# Designing an antibody Fv against a Tox-MPTase4 domain-containing protein

The target, from Alphaproteobacteria: MGYKMKSSVAKIIIENGLVEKKALPPGIQGVTYNDGTIAIDKNLSPVQQKIALSHERVHRDQILRGDLSYDDENIYWKGKKYPRKNMKEGFPKLEWEAEAYKKQSKK

The starting Fv, with each chain numbered sequentially: VH: EVQLQQSGAELVKPGASVKLSCTASGFTDTDFDMHWVKQRPEKGLEWIGRIDLESGSTKYDPKFQDKATITADTSSNTAYLQLSSLTSEDTAVYYCAGHQTPPLTYWGQGTTLTVSS VL: DIQMTQSPASLSASVGETVTITCRASGNRDAILAWYQQKQGKSPQLLVYNMKLLKDGVPSRFSGSGSGTQYSLKINSLQPEDFGSYYCQHNVGSIYTFGGGTKLEIK

This is the structural model for those sequences.
Amino acid sequence: MGYKMKSSVAKIIIENGLVEKKALPPGIQGVTYNDGTIAIDKNLSPVQQKIALSHERVHRDQILRGDLSYDDENIYWKGKKYPRKNMKEGFPKLEWEAEAYKKQSKK
Amino acid sequence: EVQLQQSGAELVKPGASVKLSCTASGFTDTDFDMHWVKQRPEKGLEWIGRIDLESGSTKYDPKFQDKATITADTSSNTAYLQLSSLTSEDTAVYYCAGHQTPPLTYWGQGTTLTVSS
Amino acid sequence: DIQMTQSPASLSASVGETVTITCRASGNRDAILAWYQQKQGKSPQLLVYNMKLLKDGVPSRFSGSGSGTQYSLKINSLQPEDFGSYYCQHNVGSIYTFGGGTKLEIK
Repeated sequence: MGYKMKSSVAKIIIENGLVEKKALPPGIQGVTYNDGTIAIDKNLSPVQQKIALSHERVHRDQILRGDLSYDDENIYWKGKKYPRKNMKEGFPKLEWEAEAYKKQSKK
Repeated sequence: EVQLQQSGAELVKPGASVKLSCTASGFTDTDFDMHWVKQRPEKGLEWIGRIDLESGSTKYDPKFQDKATITADTSSNTAYLQLSSLTSEDTAVYYCAGHQTPPLTYWGQGTTLTVSS
Repeated sequence: DIQMTQSPASLSASVGETVTITCRASGNRDAILAWYQQKQGKSPQLLVYNMKLLKDGVPSRFSGSGSGTQYSLKINSLQPEDFGSYYCQHNVGSIYTFGGGTKLEIK
């Protein structure tokens, strides 16, 4: 974890208006909600928070363009239902995650 | 084109049970969730519950948990709503509605249920 | 507790006017929010999904907006075919909840 979150968090919130920092469950670095708002784990390093934010902004774009949504049982992607119980966690090869991993942190 | 066709109107006595049906047609290979919605005369819409037509998995609004039972026949793409211990409060139009992905994209024509002594 | 408060309950307007209907949700940011139109004697029909996306064939004079717990449906330049009842609906934890409805009548 690179640098302190204080000024980066404040900038992220001001610039995007819909991003917050809070404690997230273990293994969860960021969350994009169905309303397009984002939460980033406050315990990540500043570098990791930037990467996580880039990742979640892709999911926000997917939601806002109508490709992605979810509930407690399913992920809905491009008109298809994907039951969460049939999923392996952290699947970069899932179509919606593949786009986010490809686009996150362009270095 | 997906179409939802509901069973005909029902006139039943208090204390009886009734089973309404809704058949989906025009399917692709995509999964389909079927929902039931109640609308009493001059009232709003109330969600009862839904069933995944493929898996049979159900979910209910808690206030209907003891009133309604939703089942399906996957081979005929038909969902059923059974309502038990009928009272005058169950007099309503019942809609089926469904989707491959939320929200409720397709709606049936409604089935009128009248509970009268 | 999942509740939807829709307002106003009824609204009179003239053709050509612009109206706004609101919903307050007692849910969280994971809600999938939709708007439906129901003309007298007919089944409801989907207008707006994912808060702001128009279903195909819905005129662009309809628009949805909002985030968090407050959402709006705006109808610009009302047409004779727009009169009827309108319902908001959200899905939280796979529980669907409708607002109480708004009856839009010609003035």

All structures and binding outcomes here are computed predictions, not measurements.

## CDR-H3 and the light-chain loops

Q: What does heavy-chain p.Pro102Ser do together with light-chain p.Asp30Asn?

A: The pair is predicted to weaken binding, so the starting design stays. In that design, heavy-chain Pro102 rests against target Tyr76, while light-chain Asp30 touches target Tyr33 and hydrogen-bonds to target Asn34 and Tyr70. The candidate cannot be placed reliably, and neither change can be singled out.

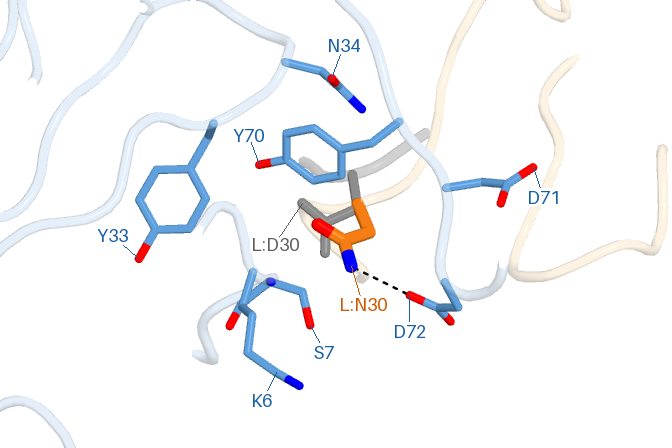
Light-chain p.Asp30Asn near target Tyr33, Asn34 and Tyr70, with the old side chain gray, the new one orange and target residues blue. Throughout, dashed lines are the polar contacts of just the one model drawn; the discussion ignores those that don't recur across predictions.

Q: How does light-chain p.Ile32Leu/p.Val92Trp fare?

A: It is computed to be favorable and becomes the best design so far. Leu32 keeps the contact with target Asn34. In CDR-L3, Val92 had no steady partner, whereas Trp92 lies against target Tyr70, Asp71 and Asp72. The broad ring plausibly covers surface that valine cannot reach, though the pose also shifts and the changes share the credit.

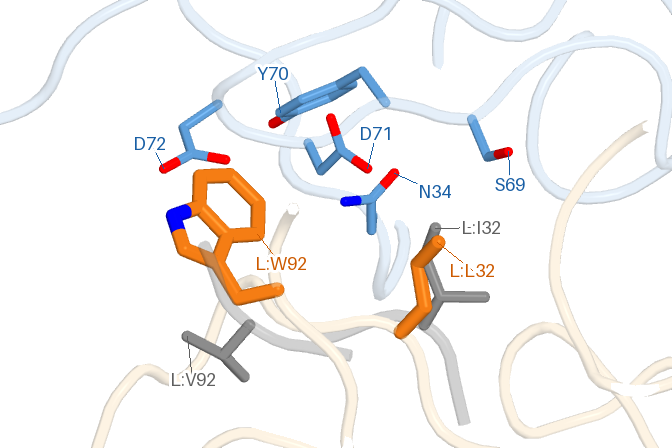
Light-chain p.Ile32Leu/p.Val92Trp beside target Asn34, Tyr70, Asp71 and Asp72.

Q: What comes of light-chain p.Leu53His in CDR-L2?

A: Predicted binding is essentially unchanged, and the change is not kept. Leu53 only grazes the end of the target helix at Ile63 to Arg65. Histidine settles against target Leu64 and Gly66 and hydrogen-bonds to the Leu64 backbone, with no evident net benefit.

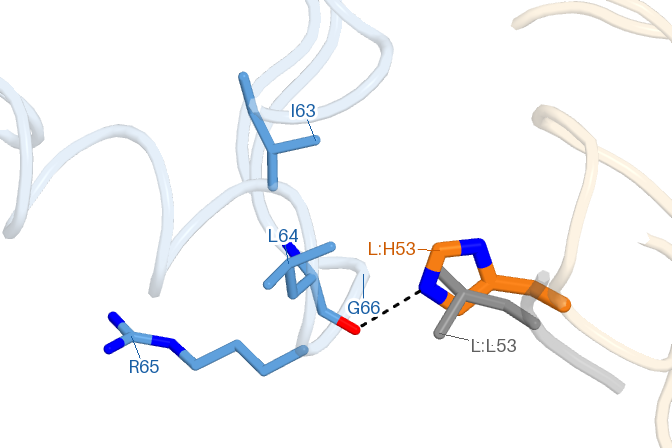
Light-chain p.Leu53His beside target Ile63 through Gly66.

Q: And light-chain p.Leu32Ala/p.Leu53Trp?

A: This candidate is predicted to weaken binding greatly and is dropped. No dependable complex emerges. Alanine may give up Leu32's contact with target Asn34, or tryptophan may crowd the helix end that Leu53 only brushed.

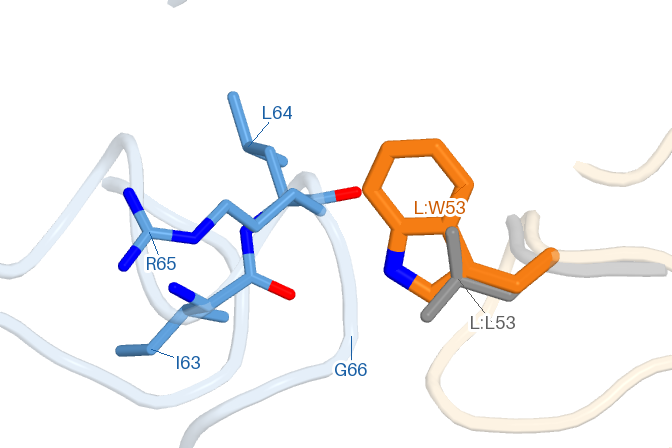
Light-chain p.Leu53Trp, laid onto the earlier pose, near target Ile63 through Gly66.

## Around target Tyr70 and Lys81

Q: What follows from heavy-chain p.Asp52Phe with light-chain p.Trp92His?

A: The combination is computed to be unfavorable and is set aside. Phenylalanine cannot replace the salt bridge from heavy-chain Asp52 to target Lys81. Light-chain His92 just skims target Asp72, losing tryptophan's reach across Tyr70 and Asp71. Either loss could contribute.

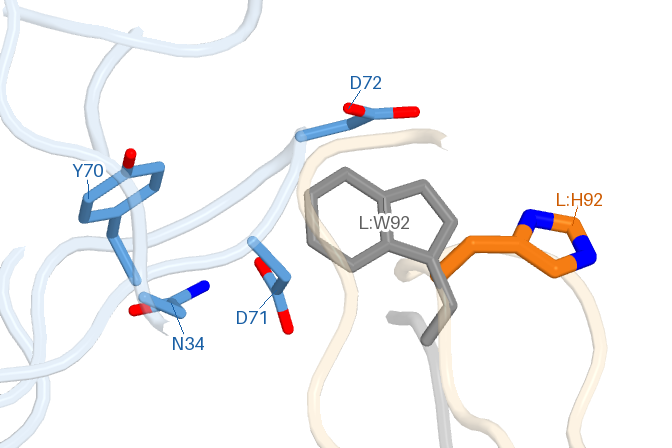
Light-chain p.Trp92His near target Tyr70, Asp71 and Asp72.

Q: What does light-chain p.Asp30Asn do alone?

A: It is predicted to strengthen binding and is carried forward. Asn30, in CDR-L1, retains the hydrogen bonds to target Asn34 and Tyr70 and adds one to the Asn34 side chain. An amide can donate as well as accept hydrogen bonds, which probably suits these neutral partners better than a carboxylate. This casts suspicion on heavy-chain Ser102 in the first candidate, although the background differed.

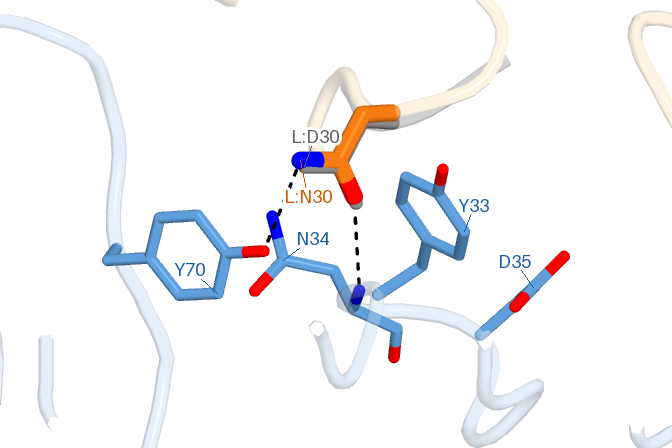
Light-chain p.Asp30Asn among target Tyr33, Asn34, Asp35 and Tyr70.

Q: How about heavy-chain p.Arg50Gly/p.Lys59Gln with light-chain p.Asn30Ser/p.Gly93Ser?

A: These are computed to be strongly unfavorable, and none is kept. The binding geometry is uncertain. Glutamine removes the charge that heavy-chain Lys59 pairs with target Glu73, and serine may be too short for the hydrogen bonds of light-chain Asn30. Heavy-chain Arg50 and light-chain Gly93 had only marginal contacts.

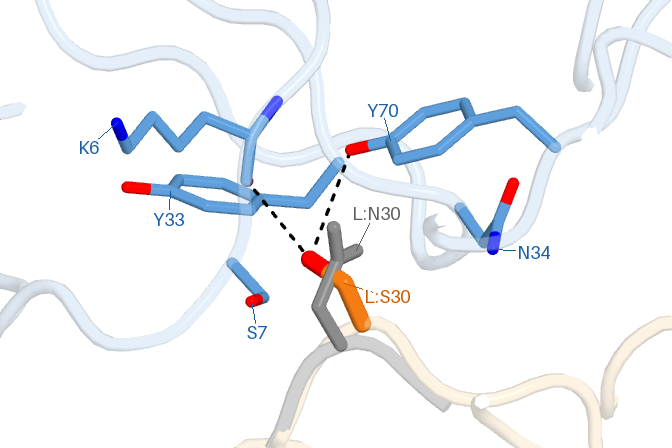
Light-chain p.Asn30Ser near target Tyr33, Asn34 and Tyr70.

Q: What happens with heavy-chain p.Leu53Ile/p.Thr101Ser/p.Pro102Ser plus light-chain p.Leu53His?

A: The set is predicted to weaken binding sharply and is discarded. In a shifted pose, heavy-chain Ser101 touches only target Gly79, whereas threonine also reached Tyr76 and Lys80. Heavy-chain Ser102 still meets target Tyr76, heavy-chain position 53 stays clear, and light-chain His53 bonds to the target Ile63 backbone. Losing threonine's methyl group and proline's rigidity may loosen CDR-H3.

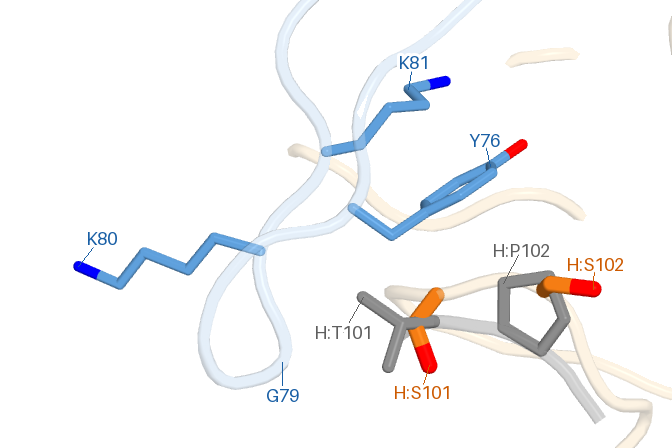
Heavy-chain p.Thr101Ser/p.Pro102Ser beside target Tyr76, Gly79 and Lys80.

Q: And heavy-chain p.Asp52Thr with light-chain p.Arg29Ile/p.Asn30Asp/p.Leu53Val?

A: The result is computed to be highly unfavorable and is not retained. Heavy-chain Thr52 forfeits the salt bridge to target Lys81. Light-chain Ile29 loses arginine's salt bridge to target Asp35, hydrogen bond to Thr37 and contact with Tyr33. Light-chain Asp30 bonds less extensively to target Asn34, Val53 has no steady partner, and the pose moves. The cost may be spread across both chains.

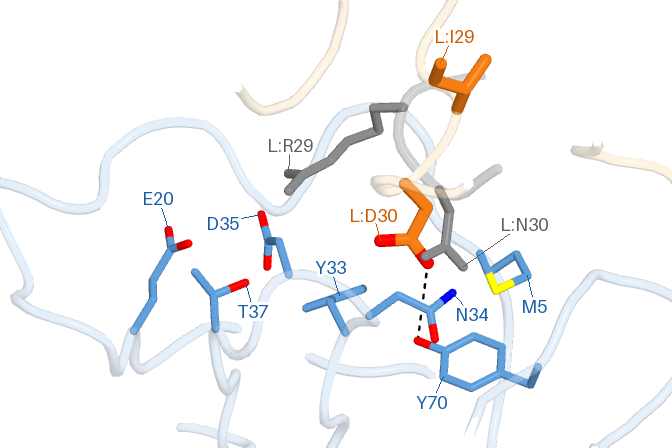
Light-chain p.Arg29Ile/p.Asn30Asp near target Tyr33, Asn34, Asp35, Thr37 and Tyr70.

## The light-chain framework and CDR-L3

Q: What is the effect of light-chain p.Tyr49Phe?

A: It is predicted to weaken binding, so tyrosine stays. This framework residue only brushes target Gly66, and without the hydroxyl it has no steady contact. So faint a contact does not explain the result.

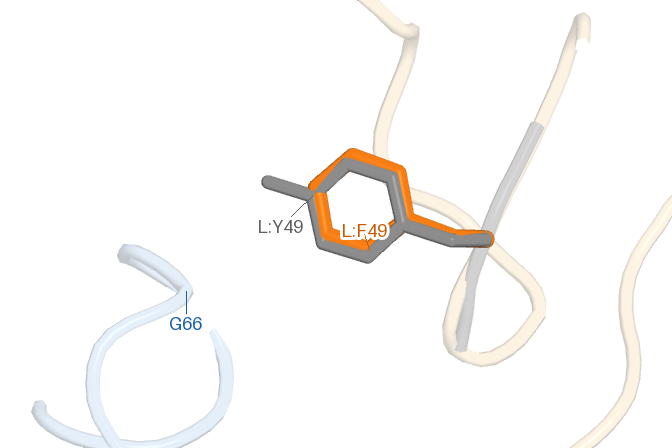
Light-chain p.Tyr49Phe near target Gly66.

Q: Where do heavy-chain p.Asp31Asn and light-chain p.Trp92Ala lead?

A: Computed binding stays about level, and the best design so far stands. Heavy-chain Asn31 gives up a salt bridge to target Lys81. Light-chain Ala92 lacks the ring's contacts but forms a main-chain hydrogen bond with target Asp72, while light-chain Leu32 now reaches target Tyr70 and Tyr76. These gains may compensate, so tryptophan does not appear indispensable.

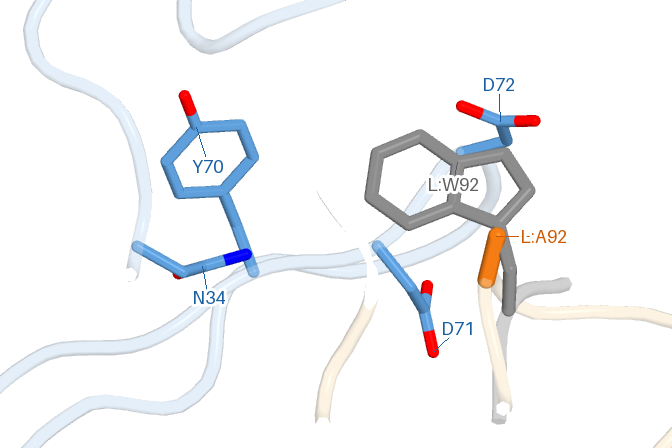
Light-chain p.Trp92Ala beside target Tyr70, Asp71 and Asp72.

Q: What about light-chain p.Gly93Lys/p.Ser94Asn?

A: This pair is computed to be unfavorable and is left behind. Lys93 leans on target Asp72, which glycine hardly reached, but forms no salt bridge. Asn94 preserves serine's hydrogen bond to target Glu73. Light-chain Trp92 loses contact with target Tyr70, so the larger neighbors may disturb the loop's fit.

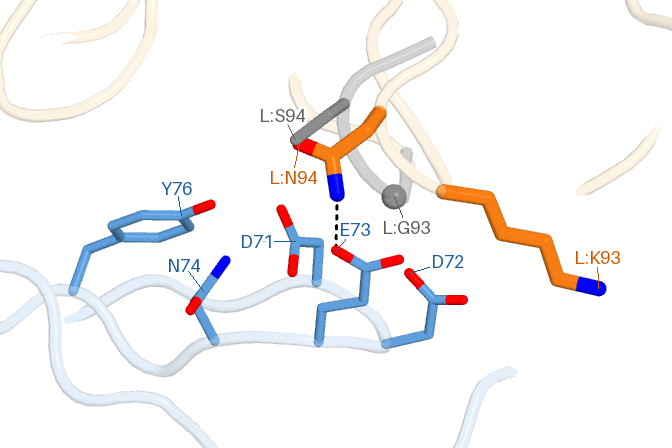
Light-chain p.Gly93Lys/p.Ser94Asn along target Asp71, Asp72 and Glu73.

Q: How does heavy-chain p.Asp31Gln do with light-chain p.Asn50Tyr/p.Gly93Phe/p.Ser94Gly?

A: Together they are predicted to weaken binding severely and are dropped. The model finds no trustworthy arrangement. Light-chain Tyr50 and Phe93 add bulk where smaller residues skirted target Leu68 to Glu73, which could cause crowding. The other changes remove the light-chain hydroxyl bonded to target Glu73 and a heavy-chain charge paired with target Lys81.

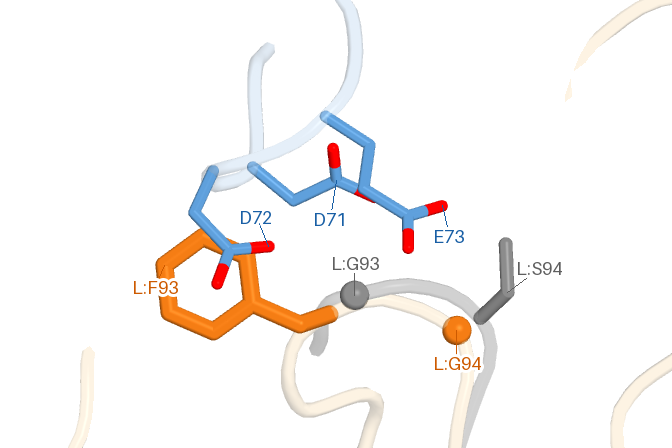
Light-chain p.Gly93Phe/p.Ser94Gly, laid onto the earlier pose, near target Asp71, Asp72 and Glu73.

Q: What does light-chain p.Asn30Thr/p.Ser94Met bring?

A: It is computed to be very unfavorable and is not adopted. Its placement is unresolved, but branched threonine probably cannot reproduce Asn30's bonds to target Asn34 and Tyr70, and methionine lacks the hydroxyl that Ser94 offers target Glu73.

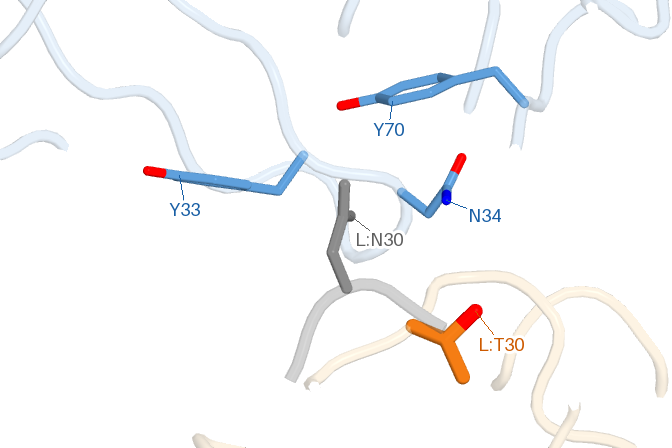
Light-chain p.Asn30Thr, laid onto the earlier pose, near target Tyr33, Asn34 and Tyr70.

## CDR-H3, CDR-L1 and CDR-L2

Q: What results from heavy-chain p.Phe32Tyr/p.Thr101Ser/p.Pro102Asp with light-chain p.Met51Ile?

A: The candidate is predicted to weaken binding markedly and is discarded. No reliable complex is obtained. Heavy-chain Phe32 had no steady contact, and light-chain Met51 lay against target Asp35. Heavy-chain Thr101 and Pro102 both rested on target Tyr76, whose ring may be poorly served by more polar replacements.

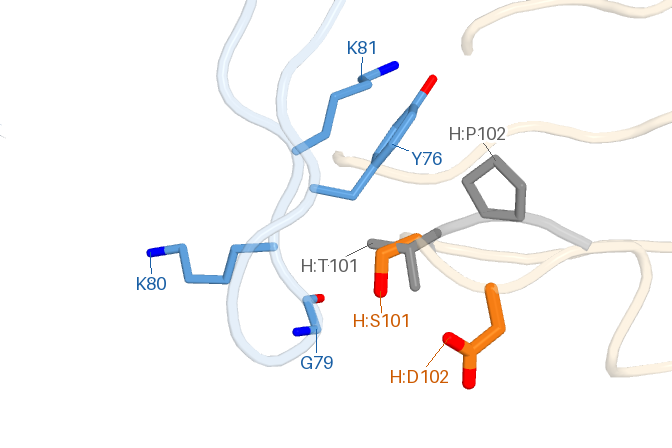
Heavy-chain p.Thr101Ser/p.Pro102Asp, laid onto the earlier pose, near target Tyr76, Gly79 and Lys80.

Q: And heavy-chain p.Thr101Val with light-chain p.Met51Tyr/p.Leu53Tyr/p.Ser94Lys?

A: The set is computed to be unfavorable and is not kept. Heavy-chain Val101 preserves threonine's contacts, and the light-chain tyrosines add hydrogen bonds to the target backbone at Asp35 and around the helix end. However, light-chain Lys94 touches target Glu73 without serine's hydrogen bond, and heavy-chain Lys59 loses its salt bridge there. The losses at Glu73 may outweigh the gains.

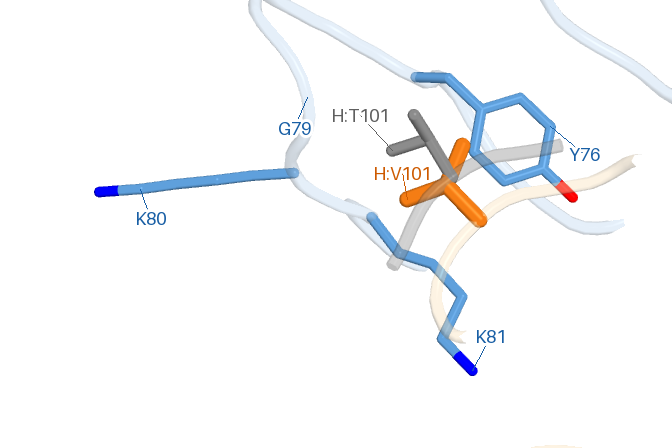
Heavy-chain p.Thr101Val beside target Tyr76, Gly79 and Lys80.

Q: What does light-chain p.Asn30Glu do?

A: It is predicted to weaken binding greatly, so asparagine stays. Glu30 still touches target Tyr33 and bonds to Asn34 through its own backbone, but the side-chain hydrogen bonds to target Asn34 and Tyr70 vanish. Glutamate is probably too long, and it lacks the amide's donor. A new salt bridge from light-chain Arg29 to target Glu20 does not make up the difference.

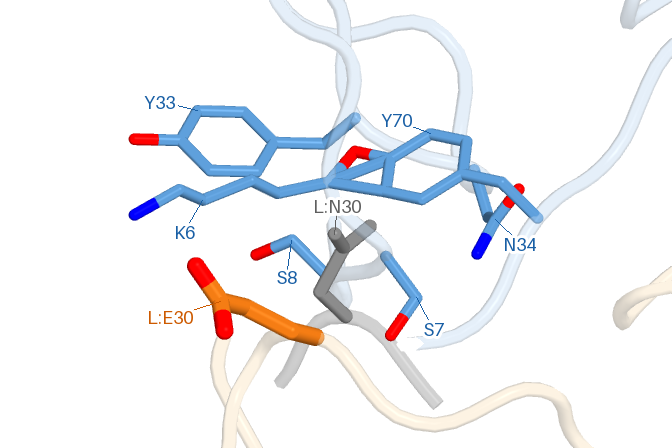
Light-chain p.Asn30Glu near target Tyr33, Asn34 and Tyr70.

Q: How does heavy-chain p.Asp29Phe fare with light-chain p.Lys52Arg/p.Leu53His/p.Gly93Ser?

A: The combination is computed to be favorable and is carried forward. Light-chain Arg52 trades lysine's hydrogen bond to target Asn16 for contact with Leu64. Light-chain His53 bonds to the target Ile63 backbone and nestles against Leu64 through Gly66, while light-chain Ser93 hydrogen-bonds to target Asp72. Heavy-chain position 29 remains without a steady partner, and heavy-chain Asp31 loses its salt bridge. Since His53 alone made little difference earlier, the gain may depend on its companions.

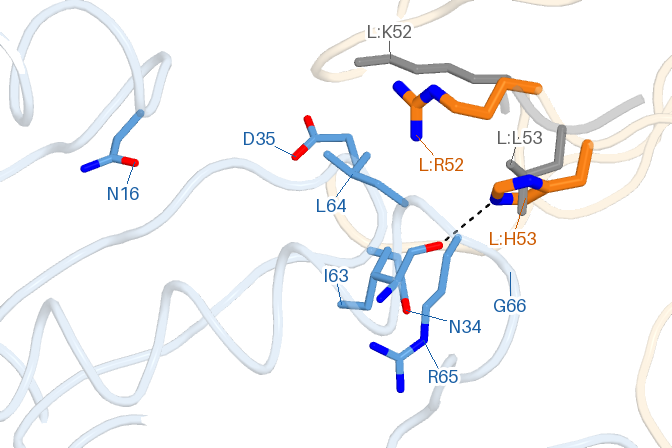
Light-chain p.Lys52Arg/p.Leu53His near target Asn16 and Ile63 through Gly66.

## The whole interface

That last candidate is the best overall, predicted to bind far more strongly than the starting design, with moderate confidence in its interface. It carries heavy-chain p.Asp29Phe and light-chain p.Asp30Asn/p.Ile32Leu/p.Lys52Arg/p.Leu53His/p.Val92Trp/p.Gly93Ser.

Its sequence: VH: EVQLQQSGAELVKPGASVKLSCTASGFTFTDFDMHWVKQRPEKGLEWIGRIDLESGSTKYDPKFQDKATITADTSSNTAYLQLSSLTSEDTAVYYCAGHQTPPLTYWGQGTTLTVSS VL: DIQMTQSPASLSASVGETVTITCRASGNRNALLAWYQQKQGKSPQLLVYNMRHLKDGVPSRFSGSGSGTQYSLKINSLQPEDFGSYYCQHNWSSIYTFGGGTKLEIK

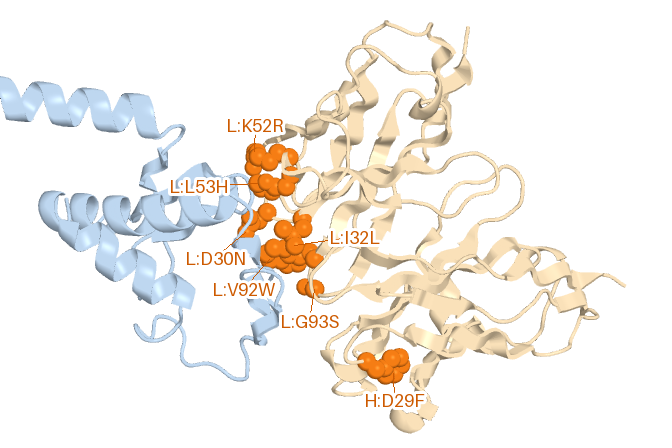
The final complex, with the target pale blue, the binder pale orange and side chains that differ from the start as orange spheres.

The predictions most clearly favor a short amide at light-chain position 30, bonding to target Asn34 and Tyr70, and a tyrosine at light-chain position 49. Evidence elsewhere comes largely from combined changes. It favors light-chain Arg29 facing target Asp35, heavy-chain Asp33 and Asp52 facing target Lys81, and heavy-chain Lys59 facing target Glu73. Heavy-chain Thr101 and Pro102 supply compact surfaces for target Tyr76.

Along the acidic target loop from Asp71 to Glu73, the predictions favor small hydroxyl side chains at light-chain positions 93 and 94, beside Trp92 and Leu32. Light-chain Arg52 and His53 cover the end of the target helix. They argue against acidic residues at light-chain position 30, especially glutamate, and more tentatively against bulk at light-chain positions 93 and 94, serine at heavy-chain positions 101 and 102, and removing the charge at heavy-chain position 52.